# Notebook: a nanobody against a muconolactone isomerase domain-containing protein

## The starting design

The target is a muconolactone isomerase domain-containing protein from Candidatus Methanomassiliicoccus intestinalis, and the binder is a nanobody of 113 residues. Every structure and every outcome here is computed; nothing has been measured at the bench. Residues are numbered sequentially along each chain shown, not by an antibody scheme.

Target sequence: MKFLALMKINNDGIGNNDEENRKILTEKIIPGLKILESWEADGKLEGGLFHGQRSAVLIVEAESLDELDGMMETLHLNGAFDADIIELQPISDALAKDEEVLKTLDSSDA

Starting binder sequence: EVQLVESGGGVVQPGGSLRLSCVASRIDVRLRDIAWYRQTPGNQRDWLATITRAGITMYADSVKGRFTVSRDNAKNTVYLQMNSLRPEDTALYYCRDIFKSYWGQGTLVTVSS

Backbone model:
Amino acid sequence: MKFLALMKINNDGIGNNDEENRKILTEKIIPGLKILESWEADGKLEGGLFHGQRSAVLIVEAESLDELDGMMETLHLNGAFDADIIELQPISDALAKDEEVLKTLDSSDA
Amino acid sequence: EVQLVESGGGVVQPGGSLRLSCVASRIDVRLRDIAWYRQTPGNQRDWLATITRAGITMYADSVKGRFTVSRDNAKNTVYLQMNSLRPEDTALYYCRDIFKSYWGQGTLVTVSS
């Protein structure tokens, strides 16, 4: 199964001063980025971070929801980020579906 | 055939400490991302901590500062050191390779006076 994970920083990931921001960086952001870097190097995911904002897009191919959950739990960064998880279908499946729809429409014109 | 076995649970007083063990067989813990969870009756398992194969550790906010995950490669074991235990830490504790769907039987921790 292939999933898109769209991760966006939330209010708990934004500090109100330099001291809080330093703490968030050292305890959450930098360790999270190191984990992402390691998993990318191991072929567990692909993706990147947005320029100019605290957001990331990850493409994960997981064999089970338990695997995906374990990755997202580890990267949840203790509540600093929200994640939207969207299951993706292969492009070939979408093509095949629309070719079948086309056949149905052509039959209706008869 | 791939097993992670939890042990080290028991009964402790509030404020006490306990170290749980996650012993691996037929796999090398150096090559795995191991996470700890706990579960109370009628609830879902709660994630607590992960140690990645690169040695990076991450903690749930509820246990950060009290719990420490570590790895002993020579003993093929991952540990969860639990300090300043509270009654709400009473649960069945599990370890898991986050890339596998295996769950062991767990080890029971009871924190009561």

In the starting model, the nanobody lies mainly across helical surface of the target. From CDR1, binder Asp33 hydrogen-bonds to target Trp39. In CDR2, Thr50 hydrogen-bonds to Thr74 and packs against it, Thr52 and Ile56 rest on Ile35, with Ile56 also reaching Lys34, and Met58 covers Ile35 and Leu77. Arg53 forms a salt bridge with Asp42 but also sits near the like charge of Lys44. In CDR3, Ile98 packs on Trp39, Gly70 and Met71, Phe99 on Trp39, Lys44, Glu67 and Met71, and Ser101 hydrogen-bonds to Ser64. Framework residues help too: Tyr37 hydrogen-bonds to Glu73, Trp47 packs on Glu73 and Thr74, Asp61 touches Asn78, and Lys64 pairs with Glu27. This design is the first template, and each mutant is compared with the template of its moment.

## p.Asp28Thr/Met58Gln

The first mutant combines a CDR1 mutation, p.Asp28Thr, with a CDR2 mutation, p.Met58Gln. Computed binding goes down sharply, and the template stays. Asp28 has no steady contact with the target, whereas Met58 packs on target Ile35 and Leu77. The model reaches no pose for the mutant that it trusts, so there are no new contacts to read. Losing an apolar side chain at 58 may matter, but the pair cannot show which mutation does the harm.

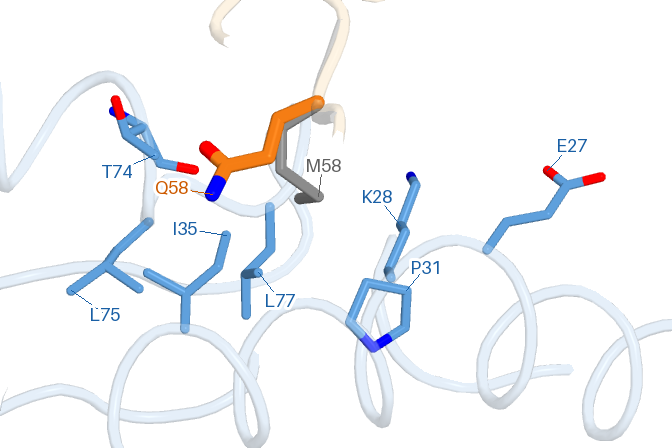
Close-up of p.Asp28Thr/Met58Gln at position 58, laid onto the earlier pose, with the old side chain gray, the new one orange and target residues including Ile35, Thr74 and Leu77 blue. These views use one predicted model apiece and draw its polar contacts as dashes; the discussion ignores those that don't recur across predictions.

## p.Ile98Val

This mutant shortens a CDR3 side chain by one carbon. The mutation is predicted to be strongly damaging, so the template is unchanged. Ile98 packs on target Trp39, Gly70 and Met71; with Val98 the model no longer commits to a binding arrangement. Valine is just as apolar but smaller, so the likely cost is lost contact area.

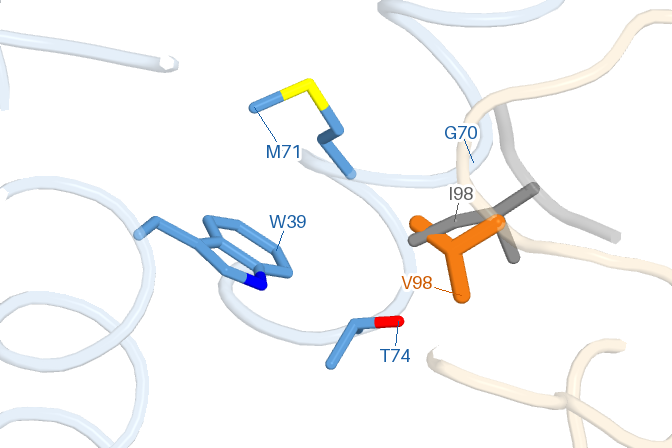
Close-up of p.Ile98Val with target residues Trp39, Gly70, Met71 and Thr74.

## p.Met58Gln

Here the CDR2 mutation is tested by itself. The modelled interface deteriorates badly, and the template remains as it was. Met58 lies on Ile35 and Leu77 of the target, while Gln58 yields no reliable pose. Glutamine is of similar length but polar, which probably suits this apolar contact poorly. The result shows that p.Met58Gln is enough to cause a large loss without p.Asp28Thr, whose own effect stays unknown.

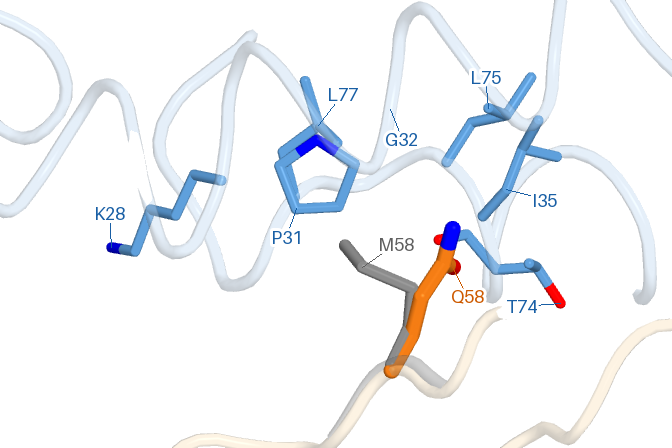
Close-up of p.Met58Gln, laid onto the earlier pose, with target residues including Pro31, Ile35 and Leu77.

## p.Met58Arg

The same CDR2 position now receives a long, positively charged side chain. The mutant is far less likely to bind, by the model, and is not carried forward. Arg58 replaces the methionine that covers target Ile35 and Leu77, and the prediction again fails to place the binder with confidence. A charge is likely to be unwelcome against these apolar neighbours, in keeping with the result for neutral but polar glutamine.

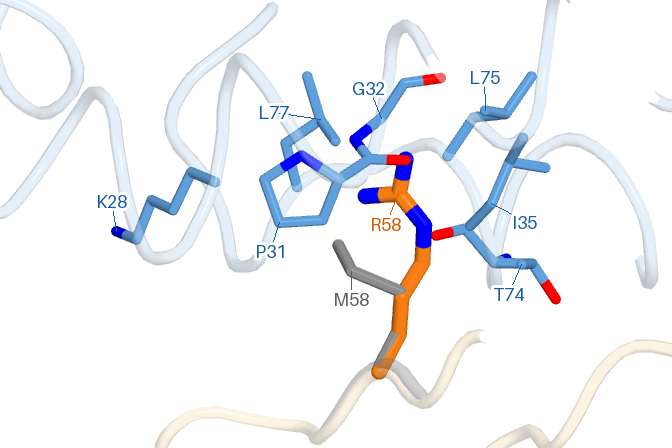
Close-up of p.Met58Arg, laid onto the earlier pose, with target residues including Pro31, Ile35 and Leu77.

## p.Arg96Trp/Ile98Leu

Two CDR3 residues change together: Arg96 becomes tryptophan and Ile98 becomes leucine. Computed binding drops heavily, and the template holds. Arg96 has only slight contact with target Asp66 and Gly70, while Ile98 packs on Trp39, Gly70 and Met71. No dependable pose emerges for the mutant. Tryptophan removes a positive charge near Asp66, and leucine keeps the size of isoleucine but changes its branching; either could contribute, and the pair does not separate them.

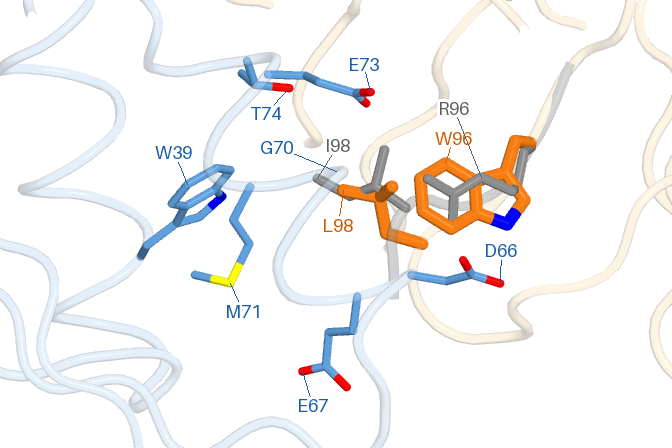
Close-up of p.Arg96Trp/Ile98Leu, laid onto the earlier pose, with target residues including Trp39, Asp66, Gly70 and Met71.

## p.Leu31Asp

This mutant exchanges an apolar CDR1 residue for a negatively charged one. The mutation is predicted to be advantageous, a plain improvement, and p.Leu31Asp is carried forward in the new template. Neither Leu31 nor Asp31 has a steady contact with the target, so the contacts do not explain the gain.

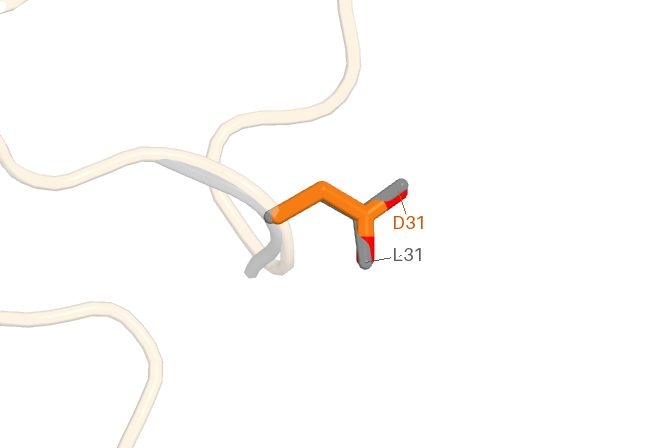
Close-up of p.Leu31Asp, with no target residue close enough to be drawn.

## p.Ile98Val, again

The valine mutation returns, now alongside Asp31. The modelled interface deteriorates, plainly but less drastically than before, and the template keeps Ile98. This time there is a pose to read: Val98 still packs on target Gly70 and Met71 but loses Trp39. Elsewhere, binder Arg96 gains packing on Asp66, and Arg53 no longer sits near the like charge of Lys44. These changes do not make up for the loss in the prediction. The smaller side chain probably leaves the Trp39 contact unfilled.

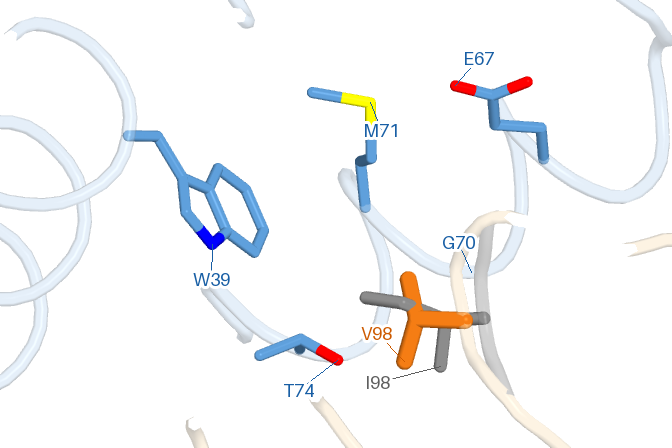
Close-up of p.Ile98Val with target residues including Trp39, Gly70 and Met71.

## p.Thr52His/Phe99Arg

One mutation falls in CDR2, Thr52 to histidine, and the other in CDR3, Phe99 to arginine. The pair is predicted to be severely damaging, and the template stands. Thr52 packs on target Ile35; Phe99 spreads over Trp39, Lys44, Glu67 and Met71. The mutant has no pose worth trusting. Arginine gives up an aromatic, apolar surface and brings a positive charge towards Lys44, a plausible problem, though the histidine may share the blame.

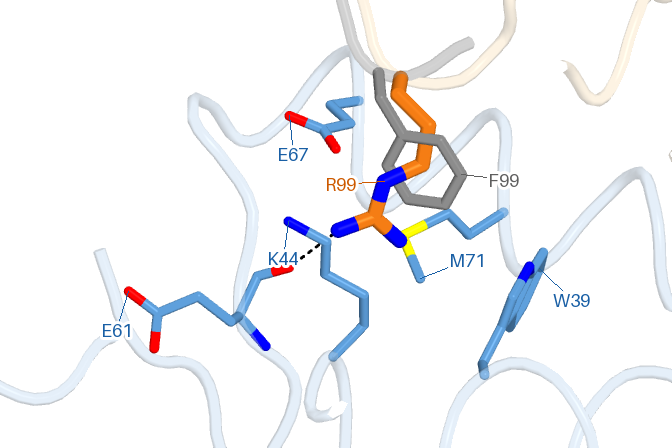
Close-up of p.Thr52His/Phe99Arg at position 99, with target residues including Trp39, Lys44, Glu67 and Met71.

## p.Phe99Ala

The CDR3 phenylalanine is cut back to alanine, with nothing else altered. The mutant is much less likely to bind, by the model, and the template is retained. Phe99 contacts target Trp39, Lys44, Glu67 and Met71, and without its ring the model cannot settle the complex. Alanine is apolar but too small to cover that area, which is the likely reason. As a single mutation, this ties a large predicted loss to position 99 itself.

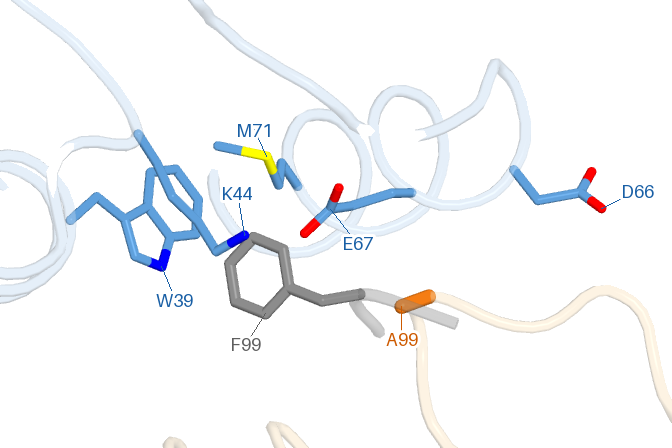
Close-up of p.Phe99Ala with target residues including Trp39, Lys44, Glu67 and Met71.

## p.Ile56Arg/Phe99Leu

This mutant places arginine at CDR2 position 56 and leucine at CDR3 position 99. Computed binding falls steeply, leaving the template in place. Ile56 packs on target Lys34 and Ile35, and Phe99 on Trp39, Lys44, Glu67 and Met71; the mutant's own contacts cannot be read with confidence. Arg56 would put a positive charge beside Lys34, which may repel it, but the smaller, non-aromatic Leu99 could also be at fault.

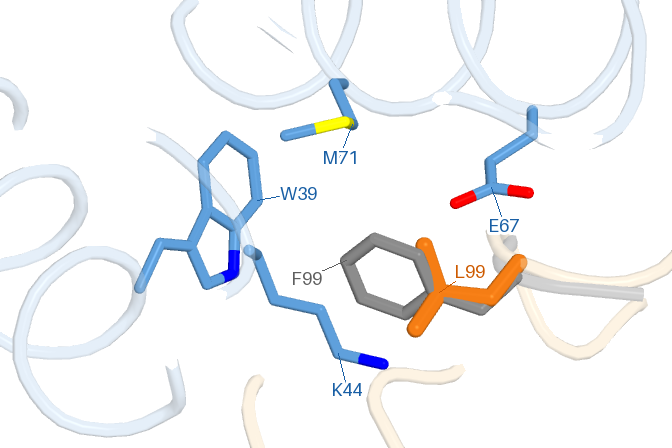
Close-up of p.Ile56Arg/Phe99Leu at position 99, laid onto the earlier pose, with target residues Trp39, Lys44, Glu67 and Met71.

## p.Thr50Glu

A small, neutral CDR2 residue becomes a larger, negatively charged one. The modelled interface deteriorates greatly, and the mutation is dropped. Thr50 both hydrogen-bonds to target Thr74 and packs against it, whereas Glu50 leaves the model without a credible pose. The added negative charge lands near a stretch of target that includes Glu73, so repulsion is a reasonable inference, as is simple crowding.

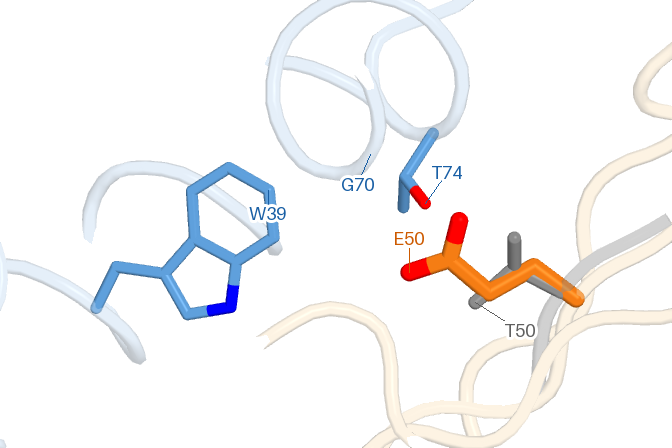
Close-up of p.Thr50Glu, laid onto the earlier pose, with target residues Trp39, Gly70 and Thr74.

## p.Ala54Ile/Thr57Ile

Two CDR2 residues become isoleucine in one mutant. The modelled interface improves plainly, and both mutations join p.Leu31Asp in the new template. Ala54 only grazes target Ser38, while Ile54 packs on Lys34 and Ser38. Residue 57 has no steady target contact before or after. Nearby, the Arg53 side chain gains a hydrogen bond to the backbone of Ser38 and leaves the vicinity of Lys44, and Ile56 adds packing on Pro31. Framework Trp103 gains a hydrogen bond to Asp66, while Met58 gives up packing on His76. The larger apolar surface at 54 is a likely contributor, but the two mutations are never separated.

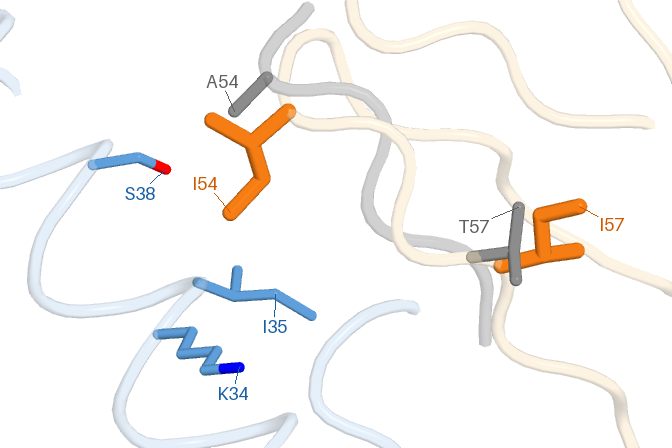
Close-up of p.Ala54Ile/Thr57Ile with target residues Lys34, Ile35 and Ser38.

## p.Ile98Leu/Phe99Arg

Neighbouring CDR3 residues change together, to leucine at 98 and arginine at 99. The pair is predicted to be highly damaging, and the template is kept. In this template, Ile98 packs on target Trp39 and Gly70, and Phe99 on Trp39, Lys44, Glu67 and Met71. The mutant offers no firm pose. Replacing an aromatic ring with a charge beside Lys44 is again a likely cost, but the leucine's share cannot be told.

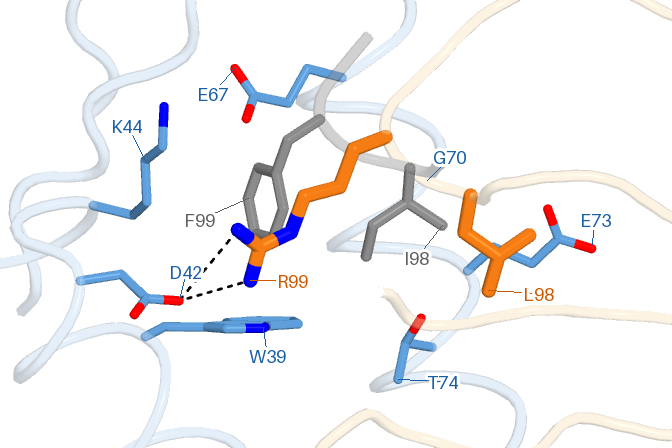
Close-up of p.Ile98Leu/Phe99Arg with target residues including Trp39, Lys44, Glu67 and Gly70.

## p.Arg96Ile

An apolar side chain takes the place of a CDR3 arginine. The mutant is far less likely to bind, by the model, and the template does not change. The Arg96 side chain packs on target Asp66 and hydrogen-bonds to its backbone; Ile96 has no steady contact at all. The pose shifts, and other links vanish: Arg53 to the backbone of Ser38, the backbone of Tyr59 to His76, and Ser101 to Ser64. Isoleucine cannot replace arginine's hydrogen bond or its charge near Asp66, which probably explains the local loss.

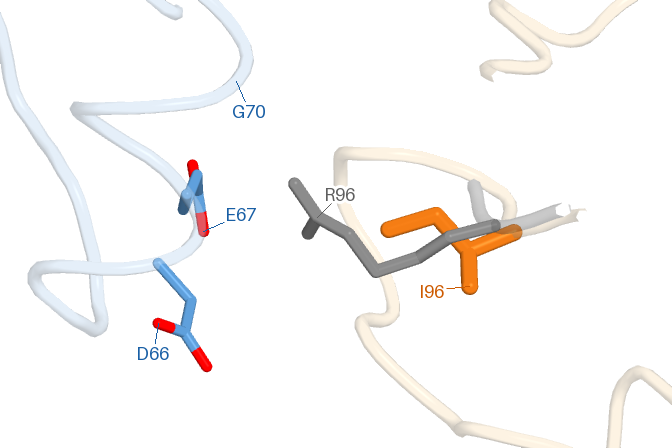
Close-up of p.Arg96Ile with target residues Asp66, Glu67 and Gly70.

## p.Ile56Thr

In CDR2, isoleucine gives way to the smaller, more polar threonine. Computed binding goes down by a large margin, so Ile56 stays in the template. Ile56 packs on target Pro31, Lys34 and Ile35, but Thr56 holds only Ile35. Arg53 also loses its bond to the backbone of Ser38, and Met58 its packing on Ile35. Less apolar surface at 56 is the likely root of the weaker prediction.

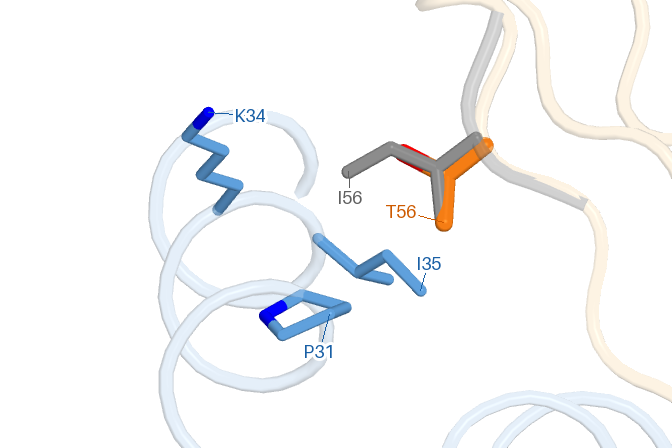
Close-up of p.Ile56Thr with target residues Pro31, Lys34 and Ile35.

## p.Arg53Gln/Phe99Leu

This mutant joins a CDR2 mutation, arginine to glutamine, with a CDR3 mutation, phenylalanine to leucine. The modelled interface deteriorates severely, and neither is carried forward. Gln53 keeps a hydrogen bond to target Asp42 but loses the salt bridge and the bond to the backbone of Ser38. Leu99 still packs on Lys44 and Met71 but not on Trp39 or Glu67, and Ile98 also loses Trp39. Missing charge at 53 and missing aromatic surface at 99 both fit the result, in unknown proportions.

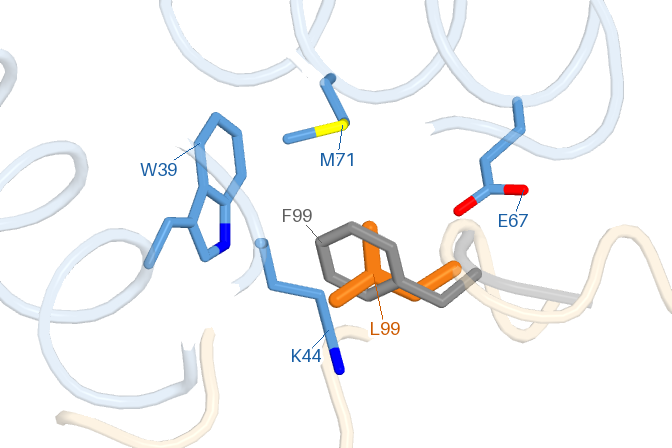
Close-up of p.Arg53Gln/Phe99Leu at position 99, with target residues Trp39, Lys44, Glu67 and Met71.

## p.Met58Phe

Position 58 receives a bulkier side chain that is still apolar. The mutation is predicted to be very damaging, and methionine remains in the template. Phe58 keeps the contacts with target Ile35 and Thr74 and even adds Pro31. Yet framework Tyr37 loses its hydrogen bond to Glu73, and Trp47 loses its packing on Thr74 and His76. The rigid ring may gain its own contact at its neighbours' expense.

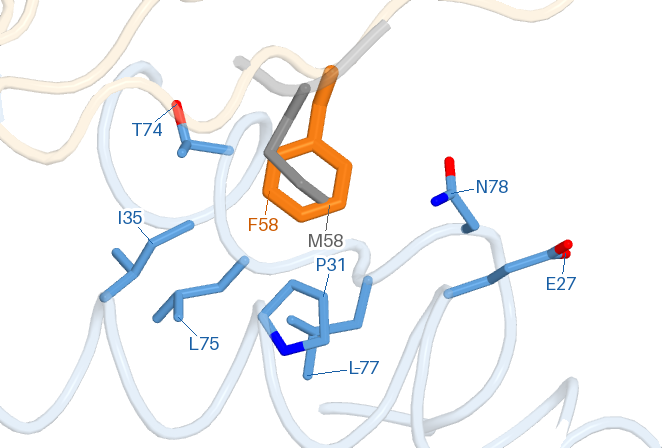
Close-up of p.Met58Phe with target residues including Pro31, Ile35, Thr74 and Leu77.

## p.Asp33Gly/Ile54Thr

The mutant pairs a CDR1 mutation, aspartate to glycine, with a CDR2 mutation, isoleucine to threonine. Computed binding declines markedly, and the template survives intact. Asp33 hydrogen-bonds to target Trp39, and Ile54 packs on Lys34 and Ser38. The prediction finds no convincing pose for the mutant. Glycine has no side chain to make that bond, and threonine offers less apolar surface, but the two effects cannot be divided.

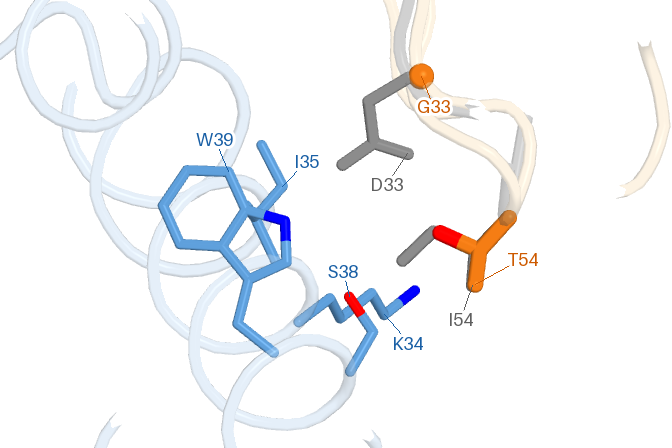
Close-up of p.Asp33Gly/Ile54Thr, laid onto the earlier pose, with target residues Lys34, Ile35, Ser38 and Trp39.

## The final design

The best design is the last template, the start plus p.Leu31Asp, p.Ala54Ile and p.Thr57Ile. It is predicted to be far better than the starting design, with a confidently modelled interface.

Final binder sequence: EVQLVESGGGVVQPGGSLRLSCVASRIDVRDRDIAWYRQTPGNQRDWLATITRIGIIMYADSVKGRFTVSRDNAKNTVYLQMNSLRPEDTALYYCRDIFKSYWGQGTLVTVSS

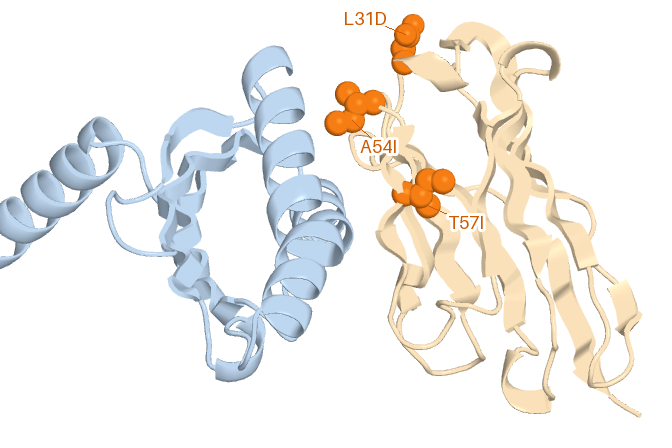
The whole final complex, with the target pale blue, the binder pale orange and the side chains that differ from the start shown as orange spheres.

## What this target wants from a binder

The predictions favor an apolar CDR2 surface over target Pro31, Lys34, Ile35 and Ser38. Position 56 wants isoleucine: threonine alone is costly, and arginine fails in a pair. Position 58 wants methionine, since glutamine, arginine and phenylalanine each fail alone, so being apolar is not sufficient there. Isoleucine at 54 looks helpful, though its gain arrives together with Ile57. Thr50 is best left small and neutral beside Thr74.

In CDR3, Phe99 is the broad aromatic contact for Trp39, Lys44, Glu67 and Met71. Alanine fails there alone; leucine and arginine fail only in company, so their separate costs are less certain. Ile98 is favored over valine in both tests, while leucine is never tested by itself. Arg96 should keep its polar, charged hold on Asp66, as isoleucine there is clearly unfavorable.

Arg53, facing Asp42 and the backbone of Ser38, and Asp33, bonded to Trp39, look worth keeping, but both are tested only in pairs. Asp31 is favored for reasons the contacts do not reveal. Above all, the predictions advise against polar or charged replacements at 56 and 58, and against trimming the side chains at 98 and 99.